# A helical minibinder against a Simiduia CAAX prenyl protease 2 protein

## The starting interface

The starting design was a 77-residue minibinder that laid two helices against its target, a CAAX prenyl protease 2/Lysostaphin resistance protein A-like domain-containing protein from Simiduia. All structures and outcomes here are computational predictions, presumably reasonable but not measured.

Target sequence: MSTTPRCPCSWGWHCSAYCADALLAFSSLWRDRQWRWATLGGTATAALLGYFSNLSNMAPSALLLWIAVFPPLEEYVFRGMLQPLIQRHWPRRWRALSAANLLTSGLFTLAHVATKGPHLFTLGVFFPSLVFGYFRERHHQLASPIALHMAYNGAFFGAAAL

Starting binder sequence: MDEDDETKRMIEILDIVIRILKILIEDIDDDDDDDYYRREYRNLIKLYKAARRLQRSQKKSSKNDDDDDDDDKKKKK

Structure prediction before any mutation:
Amino acid sequence: MSTTPRCPCSWGWHCSAYCADALLAFSSLWRDRQWRWATLGGTATAALLGYFSNLSNMAPSALLLWIAVFPPLEEYVFRGMLQPLIQRHWPRRWRALSAANLLTSGLFTLAHVATKGPHLFTLGVFFPSLVFGYFRERHHQLASPIALHMAYNGAFFGAAAL
Amino acid sequence: MDEDDETKRMIEILDIVIRILKILIEDIDDDDDDDYYRREYRNLIKLYKAARRLQRSQKKSSKNDDDDDDDDKKKKK
């Protein structure tokens, strides 16, 4: 059965969802024990990796792009469109891990390797990508993986600046 | 690594993936899924364009040391 088309207000709602719905969803997401552990454990791990990364000091504009601009854009591409498209055509699942999440996370990792080169931190994005894809499927909304992604990047690049 | 090169490469790679996504959603026959993916694609394009503008602003700031030829493209002396 088809869903009704959304009006232009739905588009404006999506823009508001980037900022305001992320705050409201964060409150609801924080009540989810799995999401809470993923946030705390993931940010602690990201900060540890960032501190030992030996990255040079980054310009504030680059930090803005990697912490606040690229995570929502990447999640729209990979979790908003690519992962659901793959799930539509290949609905295989092994426990908590879908074939769509695996393939999307592999492609996500390849995109980062092509961007930053193959090294430990770049190859390691596969694991947080699996987390983003898991919570995309668990919560049926992009606010969940976007918030995790921004938090992880903030912790990594923030600690790298120390 | 050059921060401008990494952010430019990310923008370029995402452009490729977005082009592939456009092709993939053109094959959707289900009206409900078609509405979802076309709406999400429009929002994605707006976000991509904003990200590209911010990345270009970063790159231009890094290269503003060479400004002696600013008027040659628009008007010749």
């Amino acid at each position: 059965m088809s869903t009704t088309p959304r009006c232009p207000c739905s588009w404006g709602w999506h823009c508001s969802a980037y900022c305001a719905d992320a705050l409201l969803a964060f409150s609801s997401l924080w009540r989810d024990r799995q999401w809470r552990w993923a946030t705390l454990g993931g940010t602690a791990t990201a900060a540890l990796l960032g501190y030992f990364s030996n990255l040079s000091n980054m310009a504030p504009s680059a930090l803005l792009l990697w912490i606040a601009v690229f995570p929502p854009l990447e999640e729209y591409v990979f979790r908003g469109m690519l992962q659901p498209l793959i799930q539509r055509h290949w609905p295989r699942r092994w426990r908590a891990l879908s074939a769509a999440n695996l393939l999307t996370s592999g492609l996500f990792t390849l995109a980062h390797v092509a961007t930053k080169g193959p090294h430990l931190f770049t190859l390691g994005v596969f694991f947080p990508s699996l987390v983003f894809g898991y919570f995309r499927e668990r919560h049926h909304q992009l606010a969940s993986p976007i918030a995790l992604h921004m938090a992880y990047n903030g912790a990594f690049f923030g600690a790298a600046a120390l | 690594m050059d921060e401008d090169d990494e952010t430019k490469r990310m923008i370029e790679i995402l452009d490729i993936v977005i082009r592939i996504l456009k092709i993939l959603i053109e094959d959707i026959d289900d009206d409900d899924d078609d509405d979802y993916y076309r709406r999400e694609y429009r929002n994605l394009i707006k976000l991509y364009k904003a990200a590209r503008r911010l990345q270009r602003s970063q790159k231009k700031s890094s290269k503003n040391d060479d400004d002696d030829d600013d008027d040659d493209k628009k008007k010749k002396k």

The binder's first helix ran from target M58 past W66 and F70 to V77 and L85, with one flank against target A111 to K116. The second helix returned from target R88 along M81 and Y76 to L65 and S61. Each variant was made from the best design so far and ranked against it.

## The two helices and their ends

The first variant changed M to W at position 1, Y to S at position 36, L to W at position 47 and Q to L at position 55, and ranked far lower. It could not be placed reliably on the target. Serine is probably too short to reproduce binder Y36's hydrogen bonds to target G80 and R136, and tryptophan may have crowded target P72, L73 and Y76, where binder L47 had rested.

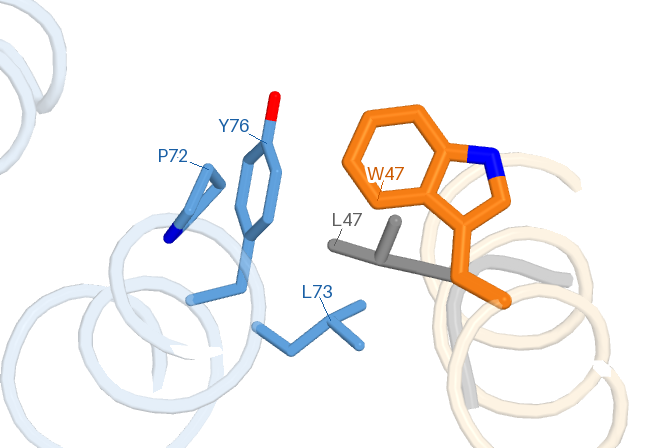
L to W at position 47 beside target P72, L73 and Y76, with the old side chain gray, the new one orange and target residues blue. Each close-up shows one of several predicted models, with close polar atoms joined by dashes; only those that persist from model to model count as bonds in the text.

Changing E to R at position 6 and M to E at position 10 brought a large predicted loss, again without a dependable pose. Binder E6 had lain against target K116, which could repel arginine. Binder M10 had nestled among target W66, F70, H112 and T115, where burying a charge would probably be costly.

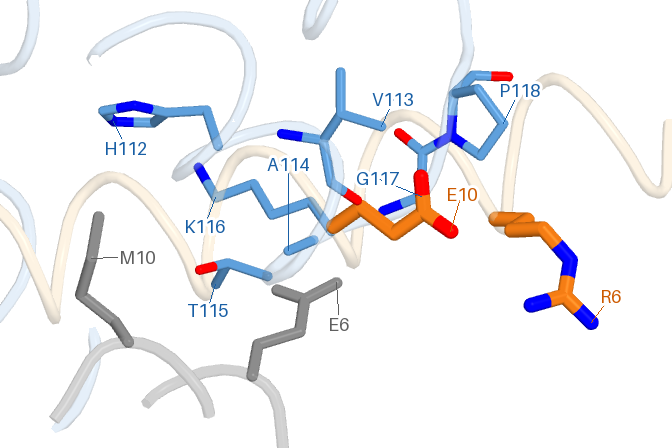
M to E at position 10 and E to R at position 6, laid onto the earlier pose near target H112, T115 and K116.

With E to N at position 3 and D to E at position 33, the design ranked higher. Binder N3 still touched target M58 but gave up the contact with A62 and the backbone hydrogen bond to A59, while binder E33 kept the salt bridge to target R88. These contacts do not explain the gain. Both changes were carried forward.

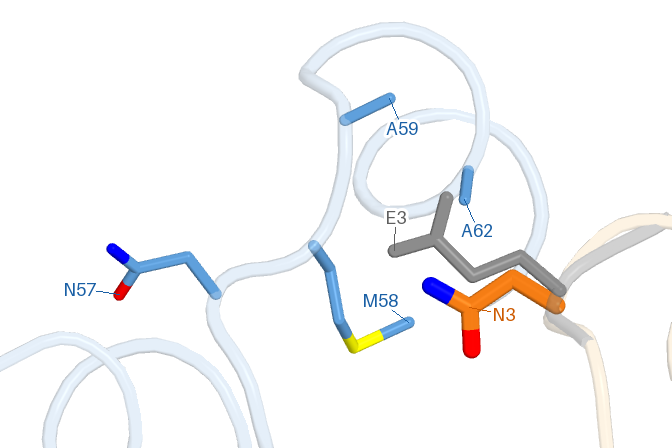
E to N at position 3, near target M58, A59 and A62.

Next came I to M at position 20 and Q to E at position 58, a large predicted loss. In the best design so far, binder Q58 hydrogen-bonded to the side chain and backbone of target S61. Glutamate, which lacks the amide's hydrogen-bond donor, made no lasting contact, and binder Q55 also left target L65. Binder M20 only grazed target L82 and L107.

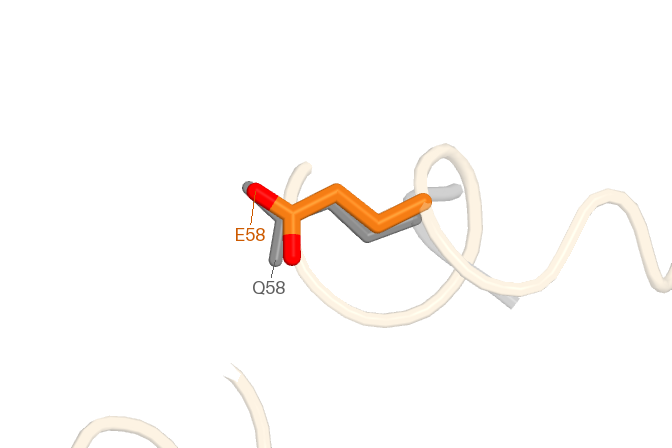
Q to E at position 58, with the old binder laid onto the new pose.

## The middle of the interface

A variant combining V to G at position 17 with I to M at position 20 ranked far lower. Binder G17 merely brushed target V77, against which valine had sat, while M20 reached target L107. The binder shifted, losing contacts with target M58, W66 and K116. The longer methionine may have contributed, but it was never tested alone.

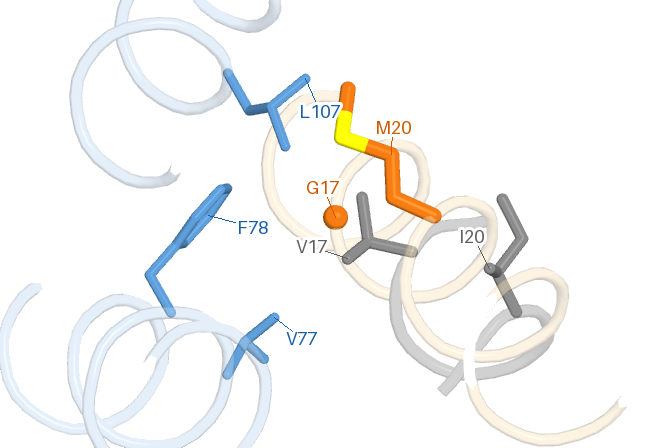
V to G at position 17 and I to M at position 20, with target V77, F78 and L107.

Changing M to Q at position 10 and L to A at position 44 also ranked far lower, leaving the binder's placement uncertain. Glutamine put a polar group beside target W66 and F70, and alanine removed most of the side chain that had covered target Y76 and V77. Either could have weakened the hydrophobic packing.

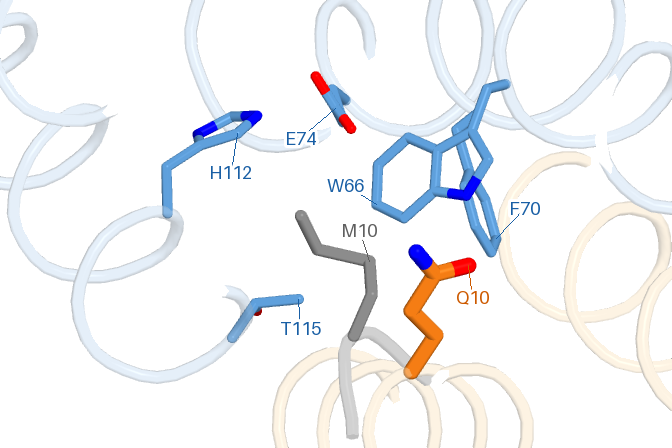
M to Q at position 10, laid onto the earlier pose among target W66, F70 and H112.

The combination of N to M at position 3, I to Q at position 28, E to H at position 40 and L to I at position 44 ranked lower. Yet each new side chain gained contacts: binder M3 with target W66 and F157, Q28 with R88, H40 with G80, and I44 with L73 and M81. Binder I25 and Y37 meanwhile lost their packing against target L85 and P84, respectively. Touching more of the target did not ensure a better rank.

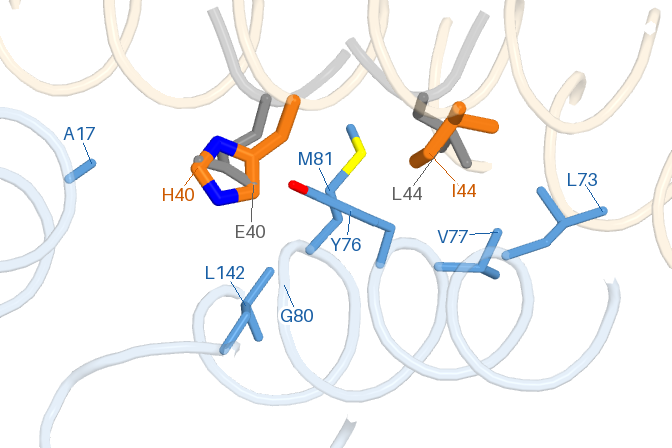
L to I at position 44 and E to H at position 40, beside target Y76, V77 and M81.

A variant with E to N at position 6, R to W at position 9, E to D at position 40 and L to I at position 44 gave a large predicted loss. Binder N6 stayed against target K116 but had no charge to complement it, and binder W9 touched target T115 without arginine's contact with A114. Binder D40 and I44 still met target Y76 and M81, but binder Y37 lost its hydrogen bond to the target L85 backbone.

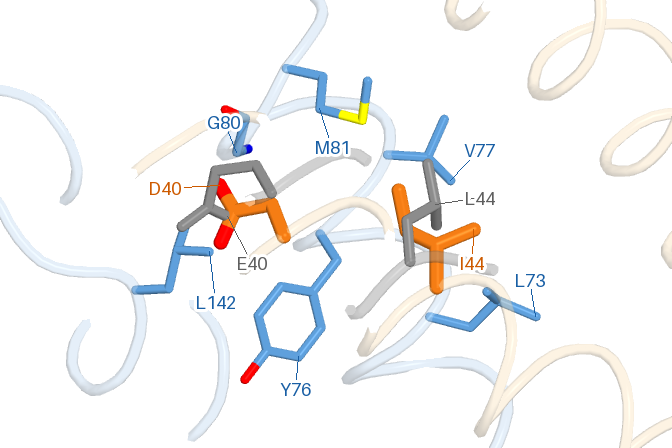
L to I at position 44 and E to D at position 40, near target Y76, G80 and M81.

Changing I to P at position 13, L to F at position 21, Y to F at position 36 and L to N at position 44 ranked far lower, and no trustworthy pose emerged. Proline tends to break helices, F36 lacked the binder tyrosine's hydrogen-bonding hydroxyl, and asparagine was a polar replacement for the leucine on target Y76 and V77.

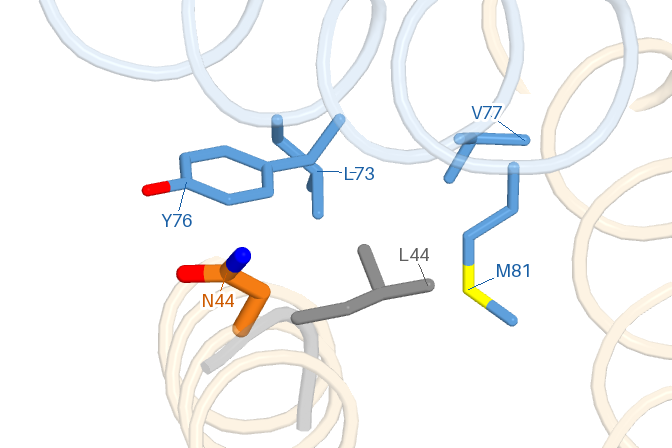
L to N at position 44, laid onto the earlier pose by target Y76, V77 and M81.

The ranking was essentially unchanged by T to S at position 7, V to F at position 17, E to D at position 33 and Y to W at position 48. Binder F17 reached beyond target V77 to F78, L107 and A111, suggesting room for a ring. Binder S7 hydrogen-bonded to target W66, D33 kept the R88 salt bridge and W48 settled on L73, while binder I18 left target V77. None of these changes was kept.

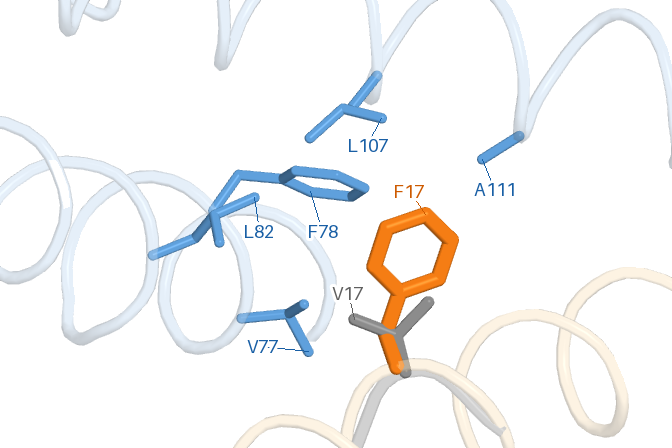
V to F at position 17, among target V77, F78, L107 and A111.

## The flanks and helix ends

Changing I to M at position 13, I to V at position 28, R to Y at position 39 and Q to M at position 58 led to a large predicted loss. Binder M13 kept target A111 but lost A114, and V28 remained marginal. Binder Y39 found target W11, while binder M58 lay against target S61 and L65 without glutamine's hydrogen bonds. Packing on target W66, V77 and L85 also thinned.

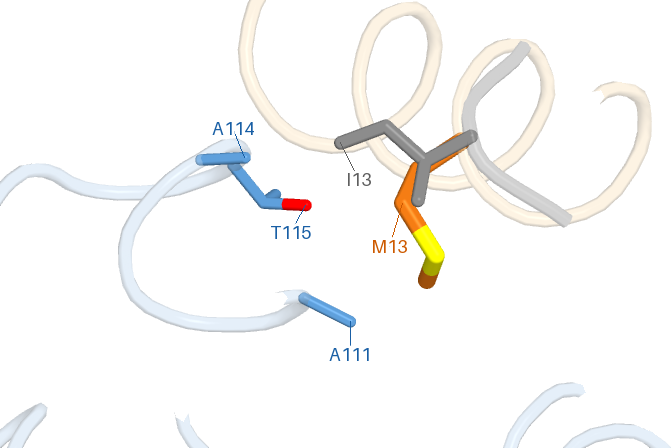
I to M at position 13, facing target A111, A114 and T115.

The variant carrying N to S at position 3, I to L at position 18, I to A at position 28 and Q to E at position 58 ranked far lower. With no reliable pose, the cause was unclear, although glutamate again displaced the amide that had bonded to target S61.

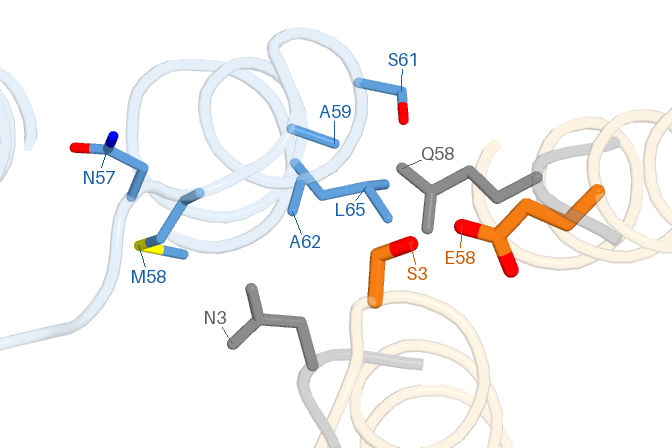
Q to E at position 58 and N to S at position 3, laid onto the earlier pose near target M58, S61 and A62.

Pairing N to M at position 3 with R to L at position 9 produced a large predicted loss. The binder moved: its M3 lay on target S61 and L65 instead of M58, and its L9 kept target T115 but not A114. Binder E6 left target K116, and T7 left L65 and W66. The more hydrophobic helix end may have favored a different seating.

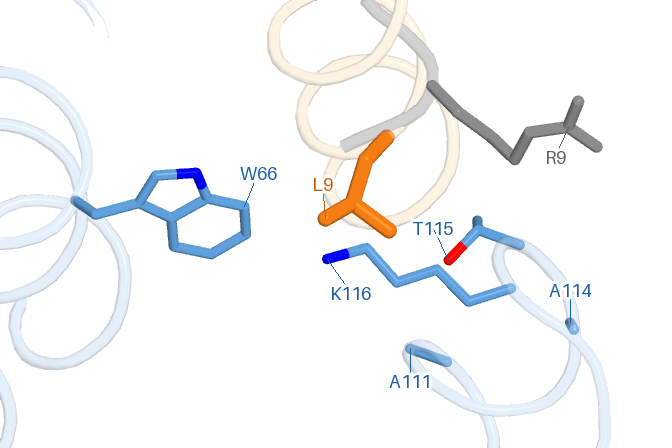
R to L at position 9, near target A114, T115 and K116.

## The hydrophobic face and its margins

Changing L to F at position 21, E to D at position 40, N to E at position 43 and Q to E at position 58 ranked far lower, with no convincing placement. Binder L21 had fitted among target V77, M81 and L82, where a rigid ring may not sit well. The change at position 58 had, however, already accompanied large losses.

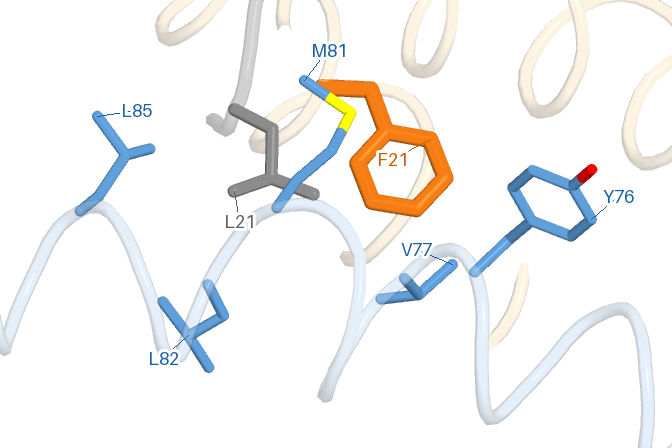
L to F at position 21, laid onto the earlier pose beside target V77, M81 and L82.

Together, M to N at position 10, I to V at position 13, R to K at position 39 and L to R at position 47 gave a large predicted loss. The pose was again unresolved. Asparagine at the site by target W66 and F70, and arginine at the site by target L73 and Y76, both put polar groups where hydrophobic ones had packed.

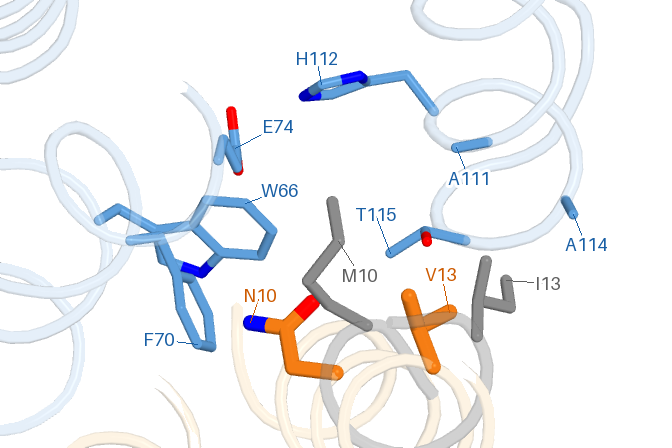
M to N at position 10 and I to V at position 13, laid onto the earlier pose near target W66, F70 and A111.

A variant with M to H at position 10, E to D at position 40, Y to H at position 41 and A to P at position 51 ranked far lower and had no dependable pose. Histidine may have been too polar and rigid to replace binder M10, but proline could equally have disrupted the second helix.

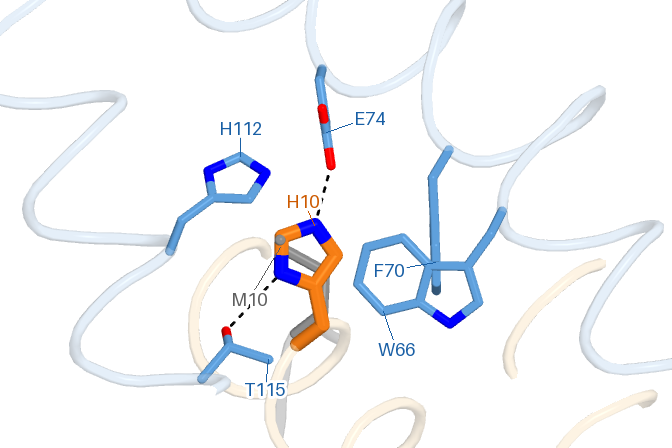
M to H at position 10, with target W66, F70 and H112.

Changing L to T at position 14, L to M at position 21, Y to W at position 37 and E to V at position 40 meant a large predicted loss. Binder T14 still met target L73 and V40 still met Y76, but binder M21 lost target L82. Binder W37 reached target W13 while giving up P84 and the hydrogen bond to the L85 backbone, presumably because it lacked tyrosine's hydroxyl.

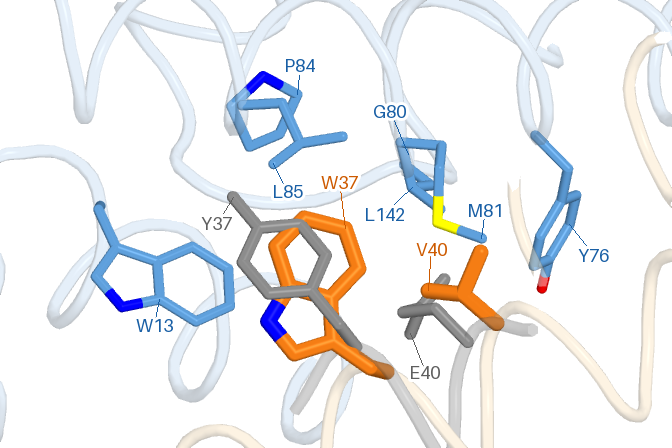
Y to W at position 37 and E to V at position 40, near target W13, M81 and L85.

The set of N to Q at position 3, L to H at position 24, Y to L at position 48 and Q to M at position 58 ranked far lower. No pose could be trusted. Histidine replaced a leucine that had lain on target L85, and methionine could not reproduce binder Q58's hydrogen bonds to target S61.

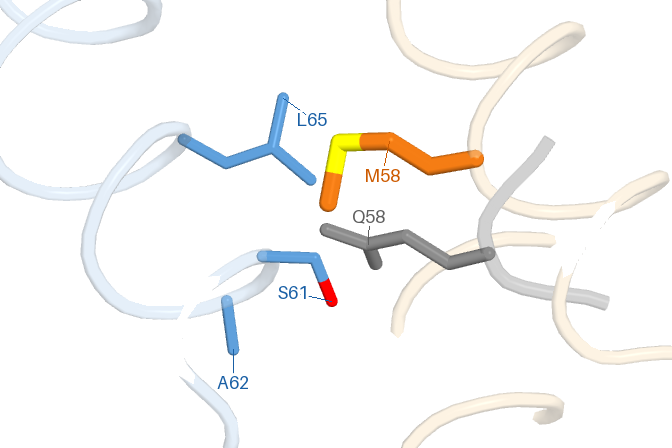
Q to M at position 58, laid onto the earlier pose by target S61, A62 and L65.

With I to T at position 13, V to G at position 17, D to I at position 34 and Q to V at position 55, the design ranked higher. Binder T13 kept target A111, exchanged A114 for H112 and hydrogen-bonded to T115. Binder G17 only skimmed target V77 and F78, I34 made no lasting contact, and V55 stayed on target L65. The pose shifted, and binder M1 and N3 formed hydrogen bonds to the backbone of the target loop at S56, N57 and A59. Smaller side chains may have let the first helix reseat, although G17 had earlier accompanied a large loss alongside M20. All four changes were kept, and none could be credited alone.

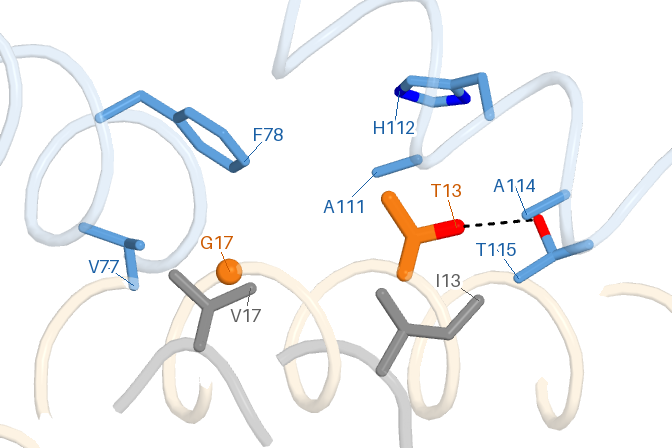
I to T at position 13 and V to G at position 17, with target V77, A111, H112 and T115.

## What the target wants from a binder

That last variant was the best overall, ranking far higher than the start with a confidently predicted interface. It carried N3, T13, G17, E33, I34 and V55.

Final binder sequence: MDNDDETKRMIETLDIGIRILKILIEDIDDDDEIDYYRREYRNLIKLYKAARRLVRSQKKSSKNDDDDDDDDKKKKK

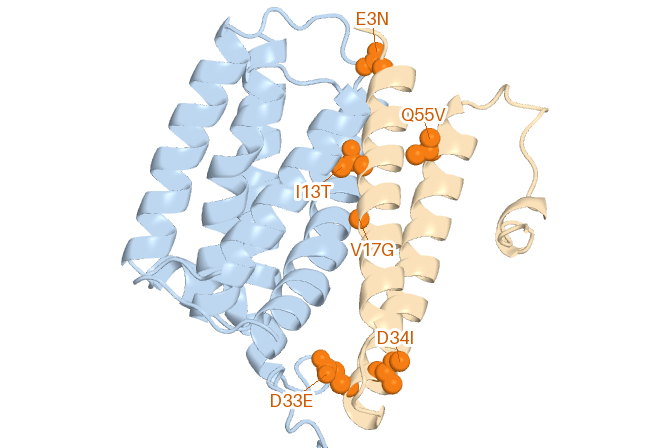
The final complex, with the target pale blue, the binder pale orange and side chains that differ from the start as orange spheres.

The predictions favor a hydrophobic center: binder M10 on target W66 and F70, L14 on F70 and L73, L21 on M81 and L82, and L44 and L47 on Y76. Around it they favor well-placed polar groups: binder N3 at the target's N57 to A59 loop, T13 at T115, Y37 at the L85 backbone and Q58 at S61. Acids at binder positions 6 and 33 complement target K116 and R88. Position 17 appeared to depend on context, accepting phenylalanine in one combination and glycine in another.

The predictions argue against polar replacements for binder M10, L44 or L47, phenylalanine at position 21, replacing Q58, and proline within either helix. Because every variant combined several changes, these preferences remain inferences rather than the isolated effects of single residues.